Side-chain swaps in an antibody against a Porphyromonas DUF4286 protein

The target was a DUF4286 domain-containing protein from Porphyromonas: MDKYIYNITFHVSKAVSKEVLEYIKTSLIPIWNGYSHWDTPRLMRVHTPQEDVEAFALQYEVKSIDRLSEFNEHTDKALLLLLDAYPQKVMPFSVLMQEEVWDA

The starting antibody Fv, numbered sequentially along each chain, was: VH: EVQLQESGPGLVKPSQSLSLTCTVTGYSITGPYLWNWLRQLPGNKLEWMGYISRNEITDYNPSLKRRISITRDTSKNQFFLQLNSVTTEDTATYYCARQDMLKGYAMDYWGQGTSVTVSS VL: DIQMTQTTSSLSASLGDRVTISCRASQDISGFLNWYQQKPDGTVKLLIYYASKLQSGVPSRFSGSGSGTDYSLTISNLDQDDIATYFCQQSLSFLPTFGGGTKLEIK

Folding the sequences together gives this model.
Amino acid sequence: MDKYIYNITFHVSKAVSKEVLEYIKTSLIPIWNGYSHWDTPRLMRVHTPQEDVEAFALQYEVKSIDRLSEFNEHTDKALLLLLDAYPQKVMPFSVLMQEEVWDA
Amino acid sequence: EVQLQESGPGLVKPSQSLSLTCTVTGYSITGPYLWNWLRQLPGNKLEWMGYISRNEITDYNPSLKRRISITRDTSKNQFFLQLNSVTTEDTATYYCARQDMLKGYAMDYWGQGTSVTVSS
Amino acid sequence: DIQMTQTTSSLSASLGDRVTISCRASQDISGFLNWYQQKPDGTVKLLIYYASKLQSGVPSRFSGSGSGTDYSLTISNLDQDDIATYFCQQSLSFLPTFGGGTKLEIK
């Protein structure tokens, strides 16, 4: 049961967080849904102690990582559209995760 | 290979303006990066001064924002620092740097630095 | 403003040693921390971004770790080329700030 999750967390200045969240919902997600063999994503608010910052996590289940460089190129291109609109107000961090299974 | 090189006068008198040029080779300044000025004050004190984006959006350190201007010339692949009304406290080594928004806003390429003394 | 503190301003070590350089933020920076190497001639290179990701072309004997407010740069198998001052820098806020640097000397 190997499952890959692409997770990207956005730390966003509170001054623009409503606009950025709306951009993620209406622009970024539709673009990424069109690129990938991904399922419908989860979008979550991340509770964080930092002042003046809000955090959001976007997770996709990824069916295949065979072409990782092509995958990274597509995700980077869409991220740059967001970052260009809000320079130094949106701090993304992405990681590719693989589910670990265990017997309790 | 991306290279950045600072140039400008090494000596400036108090109350005058400091003007520096960063010349970029091996990459266009219209690429999707932020183009930064920083300085190293005495005692290893690195201070971010400001940036200009490919869309000419600027942002400046609040401590400098009344005196600083960052501009660019895409035909020469250069960007510029102007710091007005300098004092001896502006004596520093000045750096230009490229900031990569996809690497957590890390500054992935720096110029060699240029020493500027503000003195009578 | 987020203040970055490197309490050790200098240290000496021998070739082949393993050293750890510490950096503390005045508030949680969620891993948005970068490490830079400044050589004696003043040239600066990025070593680590996002607290633990190695910049392309940087030897694997450099590594970064930490979370929250506490971060470390580890240099294994010290080489003569590692004589430098090492700076941490936070990138969470729109006002980037740097630590005061840690100068490394090889005896």

All structures and binding effects here were computed, and would need to be confirmed by experiment.

The first mutant changed heavy-chain Leu102 to Phe in CDR-H3, where the leucine lay against the target's Asp76, Leu79 and Leu80. The swap was predicted to boost binding greatly, and it became the baseline. Phe102 kept both leucines, left Asp76, and reached the target's Glu73, His74, Leu83 and Pro92. The larger ring probably filled this mostly hydrophobic patch more completely. Heavy-chain Gln99 also gained a hydrogen bond to target Gln88.

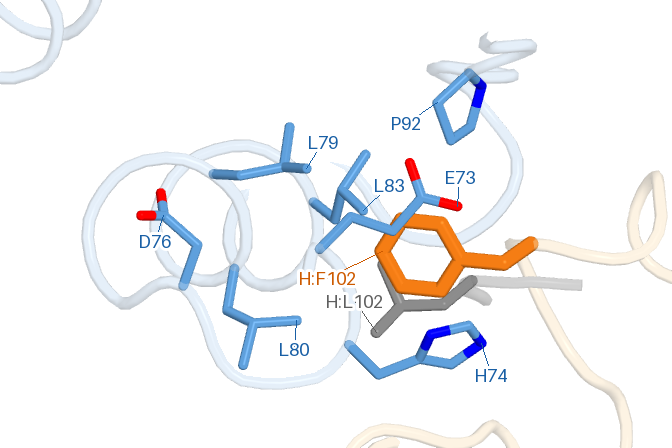
Heavy-chain Leu102 (gray) to Phe (orange), with target residues in blue, including His74, Leu79, Leu80, Leu83 and Pro92. These views use one predicted model apiece and draw its polar contacts as dashes; the discussion ignores those that don't recur across predictions.

Light-chain Tyr50, in CDR-L2, hydrogen-bonded to the backbone of target Pro92 and rested on Phe93. Changing Tyr50 to Trp was expected to make little difference, so the baseline stood. Tryptophan kept the Phe93 contact but lost the hydrogen bond, suggesting that aromatic packing mattered more here than that bond.

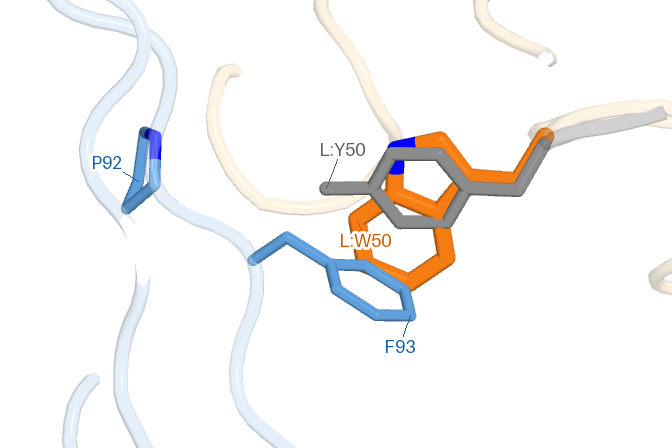
Light-chain Tyr50 to Trp, beside target Pro92 and Phe93.

Next came heavy-chain Pro32 to Met, at a CDR-H1 position touching target Leu80. Predicted binding hardly moved, and proline stayed. The flexible methionine met target His74 instead, apparently trading one modest contact for another.

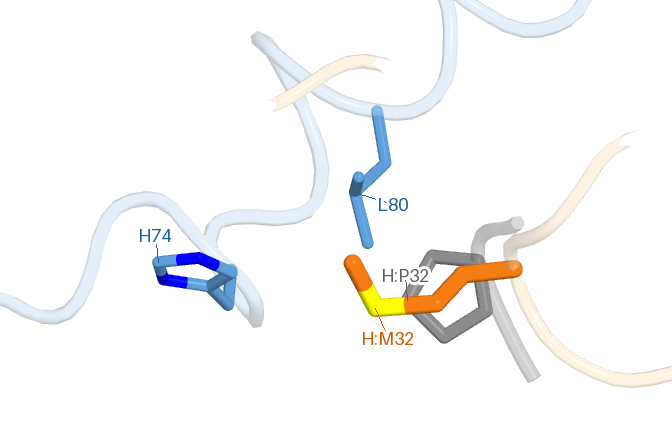
Heavy-chain Pro32 to Met, with target His74 and Leu80.

One mutant combined heavy-chain Tyr51 to Val and Ser53 to Asn in CDR-H2. The tyrosine had contacted target Pro87 and Gln88 and hydrogen-bonded to the Pro87 backbone, while the serine only grazed Pro87. Together the swaps were expected to help, and both entered the baseline. Val51 gave up most of the tyrosine's contacts, but Asn53 bonded to the backbone of target Asp84 and lay against Pro87. Heavy-chain Trp48 and Asp59 now reached target Gln88, although two other hydrogen bonds to that residue disappeared. The smaller valine may have let the loop resettle, but neither swap could be credited alone.

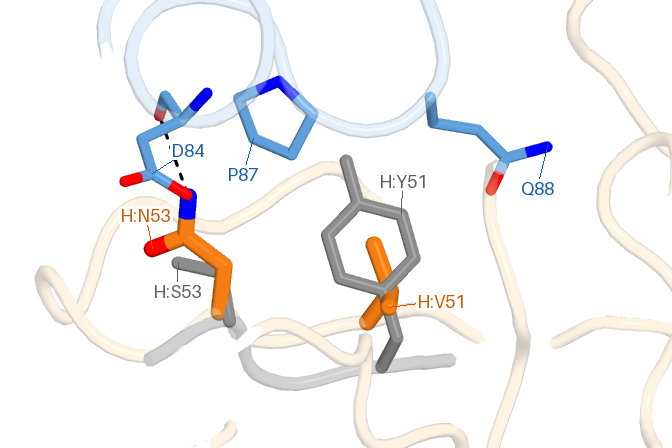
Heavy-chain Tyr51 to Val and Ser53 to Asn, with target Asp84, Pro87 and Gln88.

In CDR-L3, light-chain Ser91 just brushed target Met91. A swap of Ser91 to Thr left predicted binding about level and was not kept. Threonine made the same faint contact, so its extra methyl group seemed to add little.

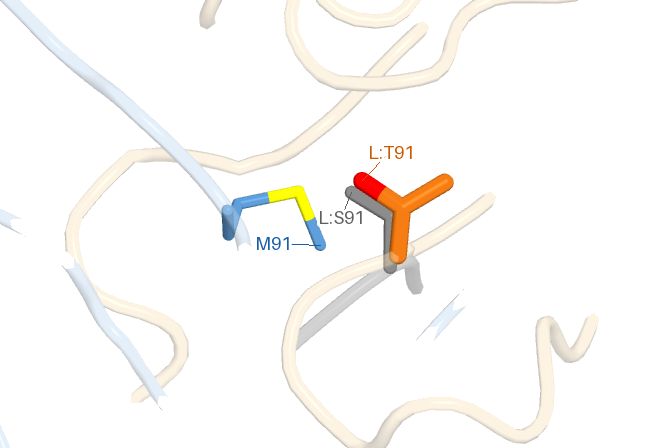
Light-chain Ser91 to Thr, near target Met91.

Heavy-chain Ile57 to Pro altered a CDR-H2 residue that covered target Ala85 and Pro87. This was predicted to diminish binding sharply, and it was dropped. The proline retained only Pro87. Despite some new contacts nearby, heavy-chain Asn53 lost its backbone hydrogen bond, and Trp48 and Asp59 let go of target Gln88. Proline restricts the backbone and lacks an amide hydrogen, so it may have distorted the loop.

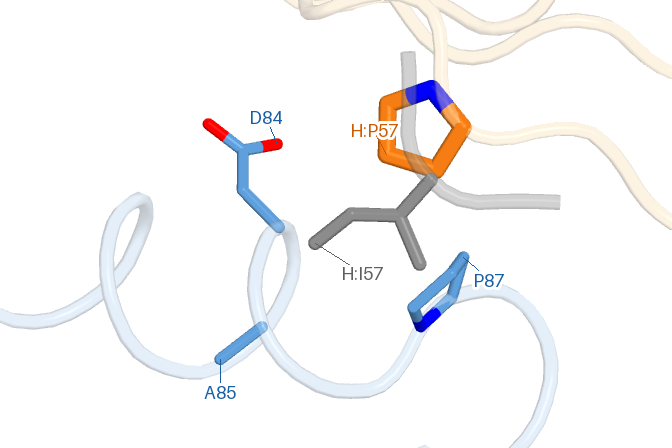
Heavy-chain Ile57 to Pro, with target Asp84, Ala85 and Pro87.

The following mutant took light-chain Phe32 to Gln in CDR-L1, where the ring sat against target His11 and Met91. It was expected to hurt, so phenylalanine remained. Glutamine held Met91 but lost His11, probably because a slender polar side chain could not replace a broad aromatic face.

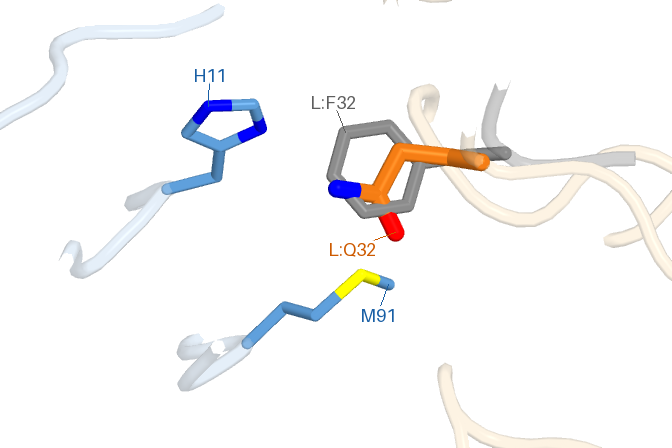
Light-chain Phe32 to Gln, with target His11 and Met91.

Light-chain Leu92, in CDR-L3, touched target His11 and Gln50. The swap of Leu92 to Ile was predicted to boost binding and joined the baseline. Isoleucine touched the same two residues, so the contacts did not explain the gain. Branching closer to the backbone may have improved the fit or steadied the loop.

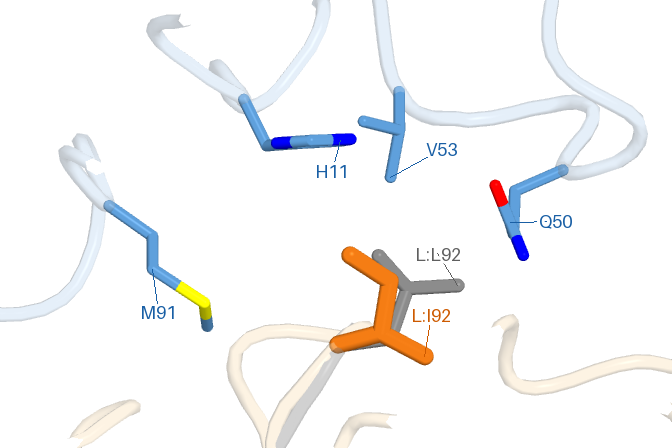
Light-chain Leu92 to Ile, among target His11, Gln50, Val53 and Met91.

Heavy-chain Asn55 to Arg was then paired with heavy-chain Phe102 to Leu. The asparagine, in CDR-H2, lay against target Asp84, and the phenylalanine filled the patch around target Leu79, Leu80 and Leu83. The mutant was expected to hurt badly and was set aside. Arg55 touched Asp84 without forming a salt bridge, while Leu102 fell back to Asp76, Leu79 and Leu80. Given the first mutant, losing the ring was the likelier cause, though arginine was not tried alone.

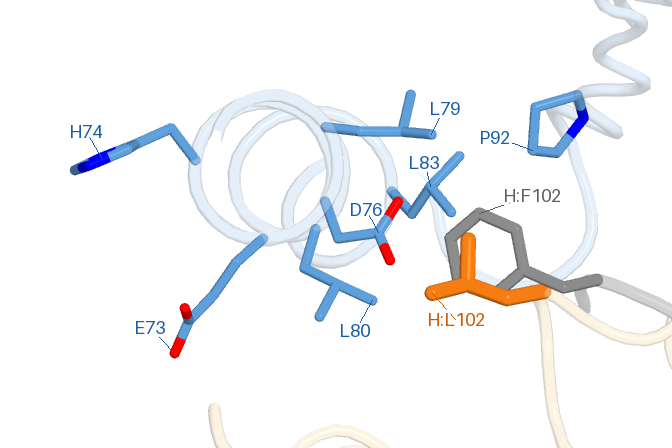
Heavy-chain Phe102 to Leu, with target His74, Asp76, Leu79, Leu80, Leu83 and Pro92.

Heavy-chain Asn55 to Lys changed the same neighbor of target Asp84 by itself. Binding was predicted to stay much the same, and the baseline held. Lysine, like arginine, touched the aspartate without a salt bridge. Heavy-chain Arg54 already paired with Asp84 in the starting design, perhaps leaving little for a second positive charge to gain.

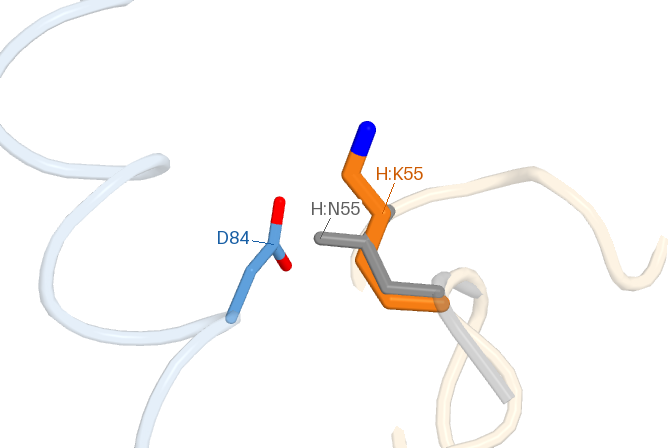
Heavy-chain Asn55 to Lys, beside target Asp84.

Light-chain Ser91 to Ile revisited the position that skimmed target Met91. No real change in binding was expected, and serine was retained. Isoleucine made fuller contact with the methionine, but that small addition of hydrophobic surface apparently counted for little.

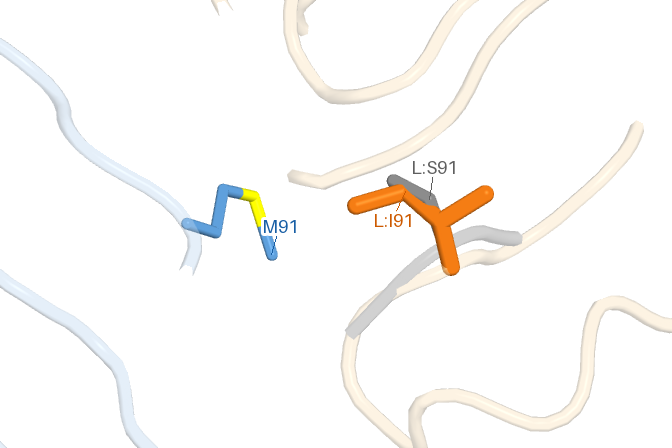
Light-chain Ser91 to Ile, next to target Met91.

Another mutant carried heavy-chain Asn53 to Lys and light-chain Ile92 to Arg. The asparagine had engaged the target's Asp84 backbone and Pro87, and the isoleucine its His11 and Gln50. The pair was predicted to diminish binding severely and was discarded. The complex could not be modelled reliably, so the new contacts were unknown. Long, charged side chains may have fitted poorly at either site or both.

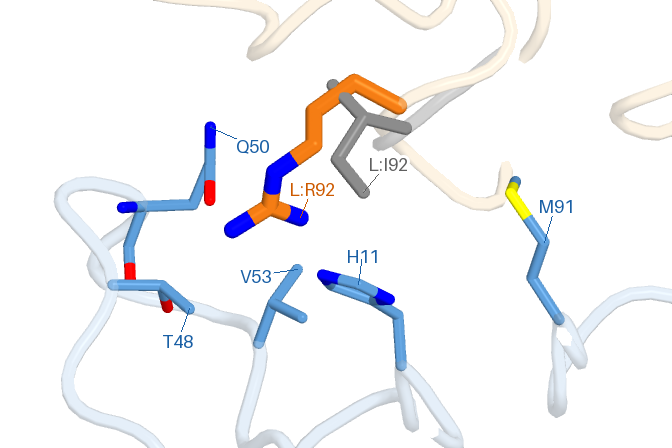
Light-chain Ile92 to Arg, laid onto the baseline's pose, with target His11, Thr48, Gln50, Val53 and Met91.

Heavy-chain Leu34 to Tyr came with light-chain Phe94 to Asp. The CDR-H1 leucine had only marginal contact with target Pro87 and Gln88, whereas the CDR-L3 phenylalanine spanned target His11 to Ser13 and Gln88 to Met91. This combination was expected to hurt, and neither swap was kept. Tyr34 made hydrogen bonds to target Leu83 and Asp84, and Asp94 formed a salt bridge with Lys89 but otherwise touched only Gln88. The new polar bonds probably failed to repay the lost ring packing, though the two swaps were not separated.

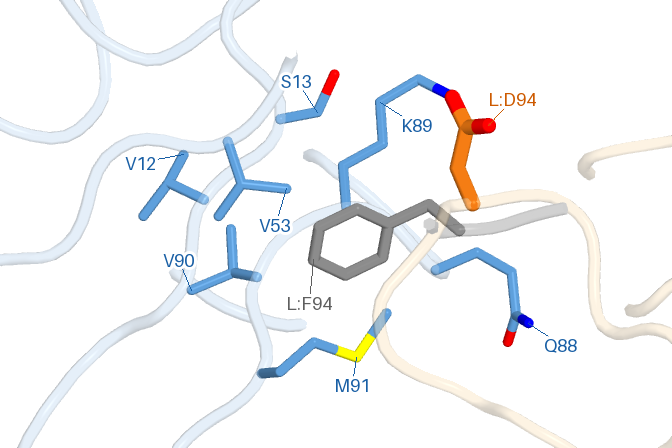
Light-chain Phe94 to Asp, with target Val12, Ser13 and Gln88 to Met91.

Light-chain Phe32 to Leu and Phe94 to Glu replaced two rings at once, both of which touched target His11 and Met91. The prediction was for diminished binding, so the baseline was unchanged. Leu32 scarcely reached His11, and Glu94 kept only target Gln88 and Lys89, forming a salt bridge with the latter. Either loss could have been responsible, and again a charge pair did not appear to make up for lost aromatic surface.

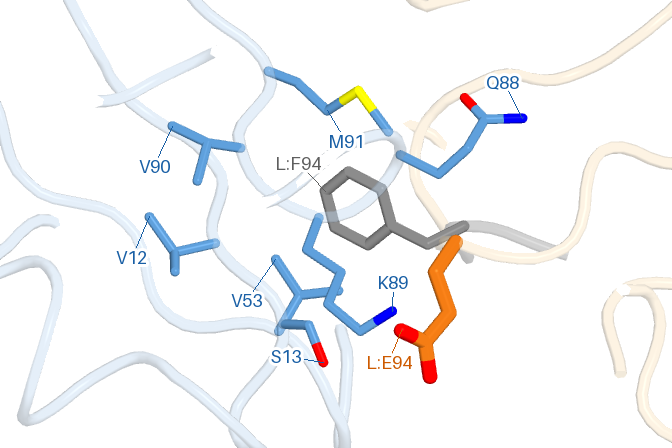
Light-chain Phe94 to Glu, with target Val12, Ser13 and Gln88 to Met91.

Heavy-chain Asn53 to Ser, at the residue bonded to the target's Asp84 backbone, was tried with light-chain Ser91 to Tyr, at the fringe of target Met91. A steep fall in binding was predicted, and the mutant was dropped. The shorter Ser53 lost the hydrogen bond and the Pro87 contact. Tyr91 settled against target Met91, while light-chain Phe94 lost touch with it. The missing bond, crowding by tyrosine, or both could explain the result.

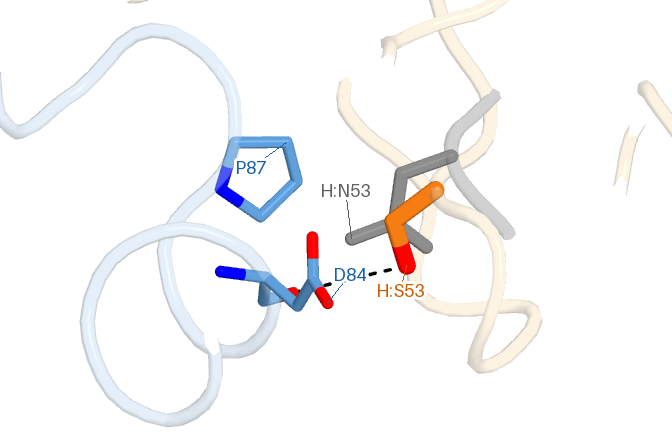
Heavy-chain Asn53 to Ser, with target Asp84 and Pro87.

Heavy-chain Asn53 to Trp changed that partner of target Asp84 and Pro87 on its own. It was expected to hurt substantially, so asparagine stayed. Tryptophan touched target Leu83, Pro87 and Gln88 and hydrogen-bonded to Asp84, though no longer to its backbone. Meanwhile heavy-chain Trp48 lost target Gln88, Ile57 lost Ala85, and Asp59 lost its salt bridge with Lys89. The bulky ring probably won its own contacts by displacing its neighbors.

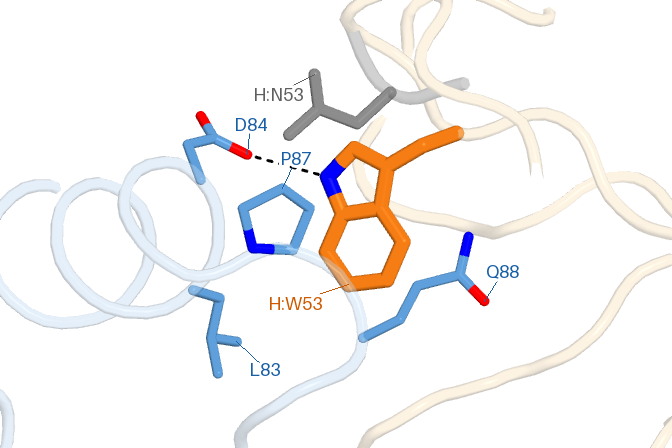
Heavy-chain Asn53 to Trp, with target Leu83, Asp84, Pro87 and Gln88.

Heavy-chain Asn53 to Gln lengthened the amide facing target Asp84, and heavy-chain Gly104 to Lys added a side chain where CDR-H3 passed close to target Met91. These swaps were predicted to diminish binding greatly and were not adopted. No dependable model of the complex emerged to show why. Glutamine may have been too long for the backbone bond, or lysine may have found no room.

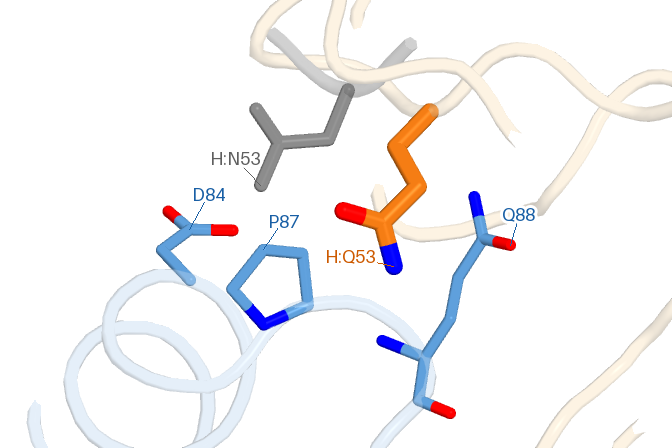
Heavy-chain Asn53 to Gln, with target Asp84, Pro87 and Gln88.

The best design overall carried heavy-chain Tyr51 to Val, Ser53 to Asn and Leu102 to Phe, plus light-chain Leu92 to Ile. It was predicted to bind far better than the start, with a confidently modelled interface.

Its sequence was: VH: EVQLQESGPGLVKPSQSLSLTCTVTGYSITGPYLWNWLRQLPGNKLEWMGVINRNEITDYNPSLKRRISITRDTSKNQFFLQLNSVTTEDTATYYCARQDMFKGYAMDYWGQGTSVTVSS VL: DIQMTQTTSSLSASLGDRVTISCRASQDISGFLNWYQQKPDGTVKLLIYYASKLQSGVPSRFSGSGSGTDYSLTISNLDQDDIATYFCQQSISFLPTFGGGTKLEIK

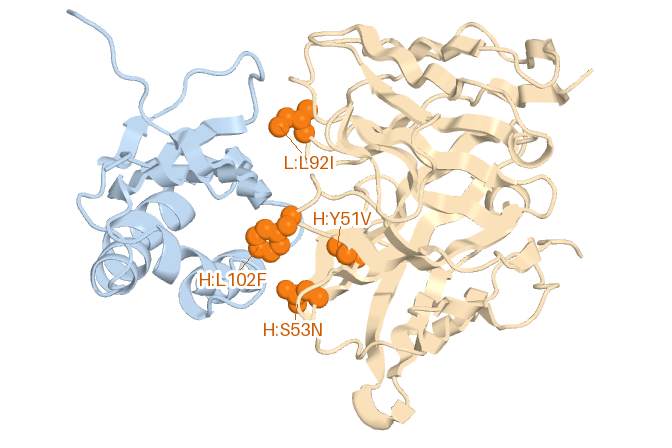
The whole final complex, with the target pale blue, the antibody pale orange, and side chains that differ from the start as orange spheres.

For this target, the predictions favored broad hydrophobic contact in two regions. Phenylalanine at heavy-chain 102 suited the helical patch of target Leu79, Leu80 and Leu83. Phenylalanines at light-chain 32 and 94, with isoleucine at 92, suited the surface around target His11 and Met91. Between these regions, target Asp84 to Lys89 was best met by a compact CDR-H2, with valine at heavy-chain 51, a backbone-bonding asparagine at 53 and isoleucine at 57.

Heavy-chain 32 and 55 and light-chain 50 and 91 tolerated the single swaps tried, without predicted gain. The predictions argued against proline at heavy-chain 57 and against shrinking or making polar the interface phenylalanines, even in return for a salt bridge. Every mutant that replaced heavy-chain Asn53 also fared far worse, although only tryptophan was tried alone.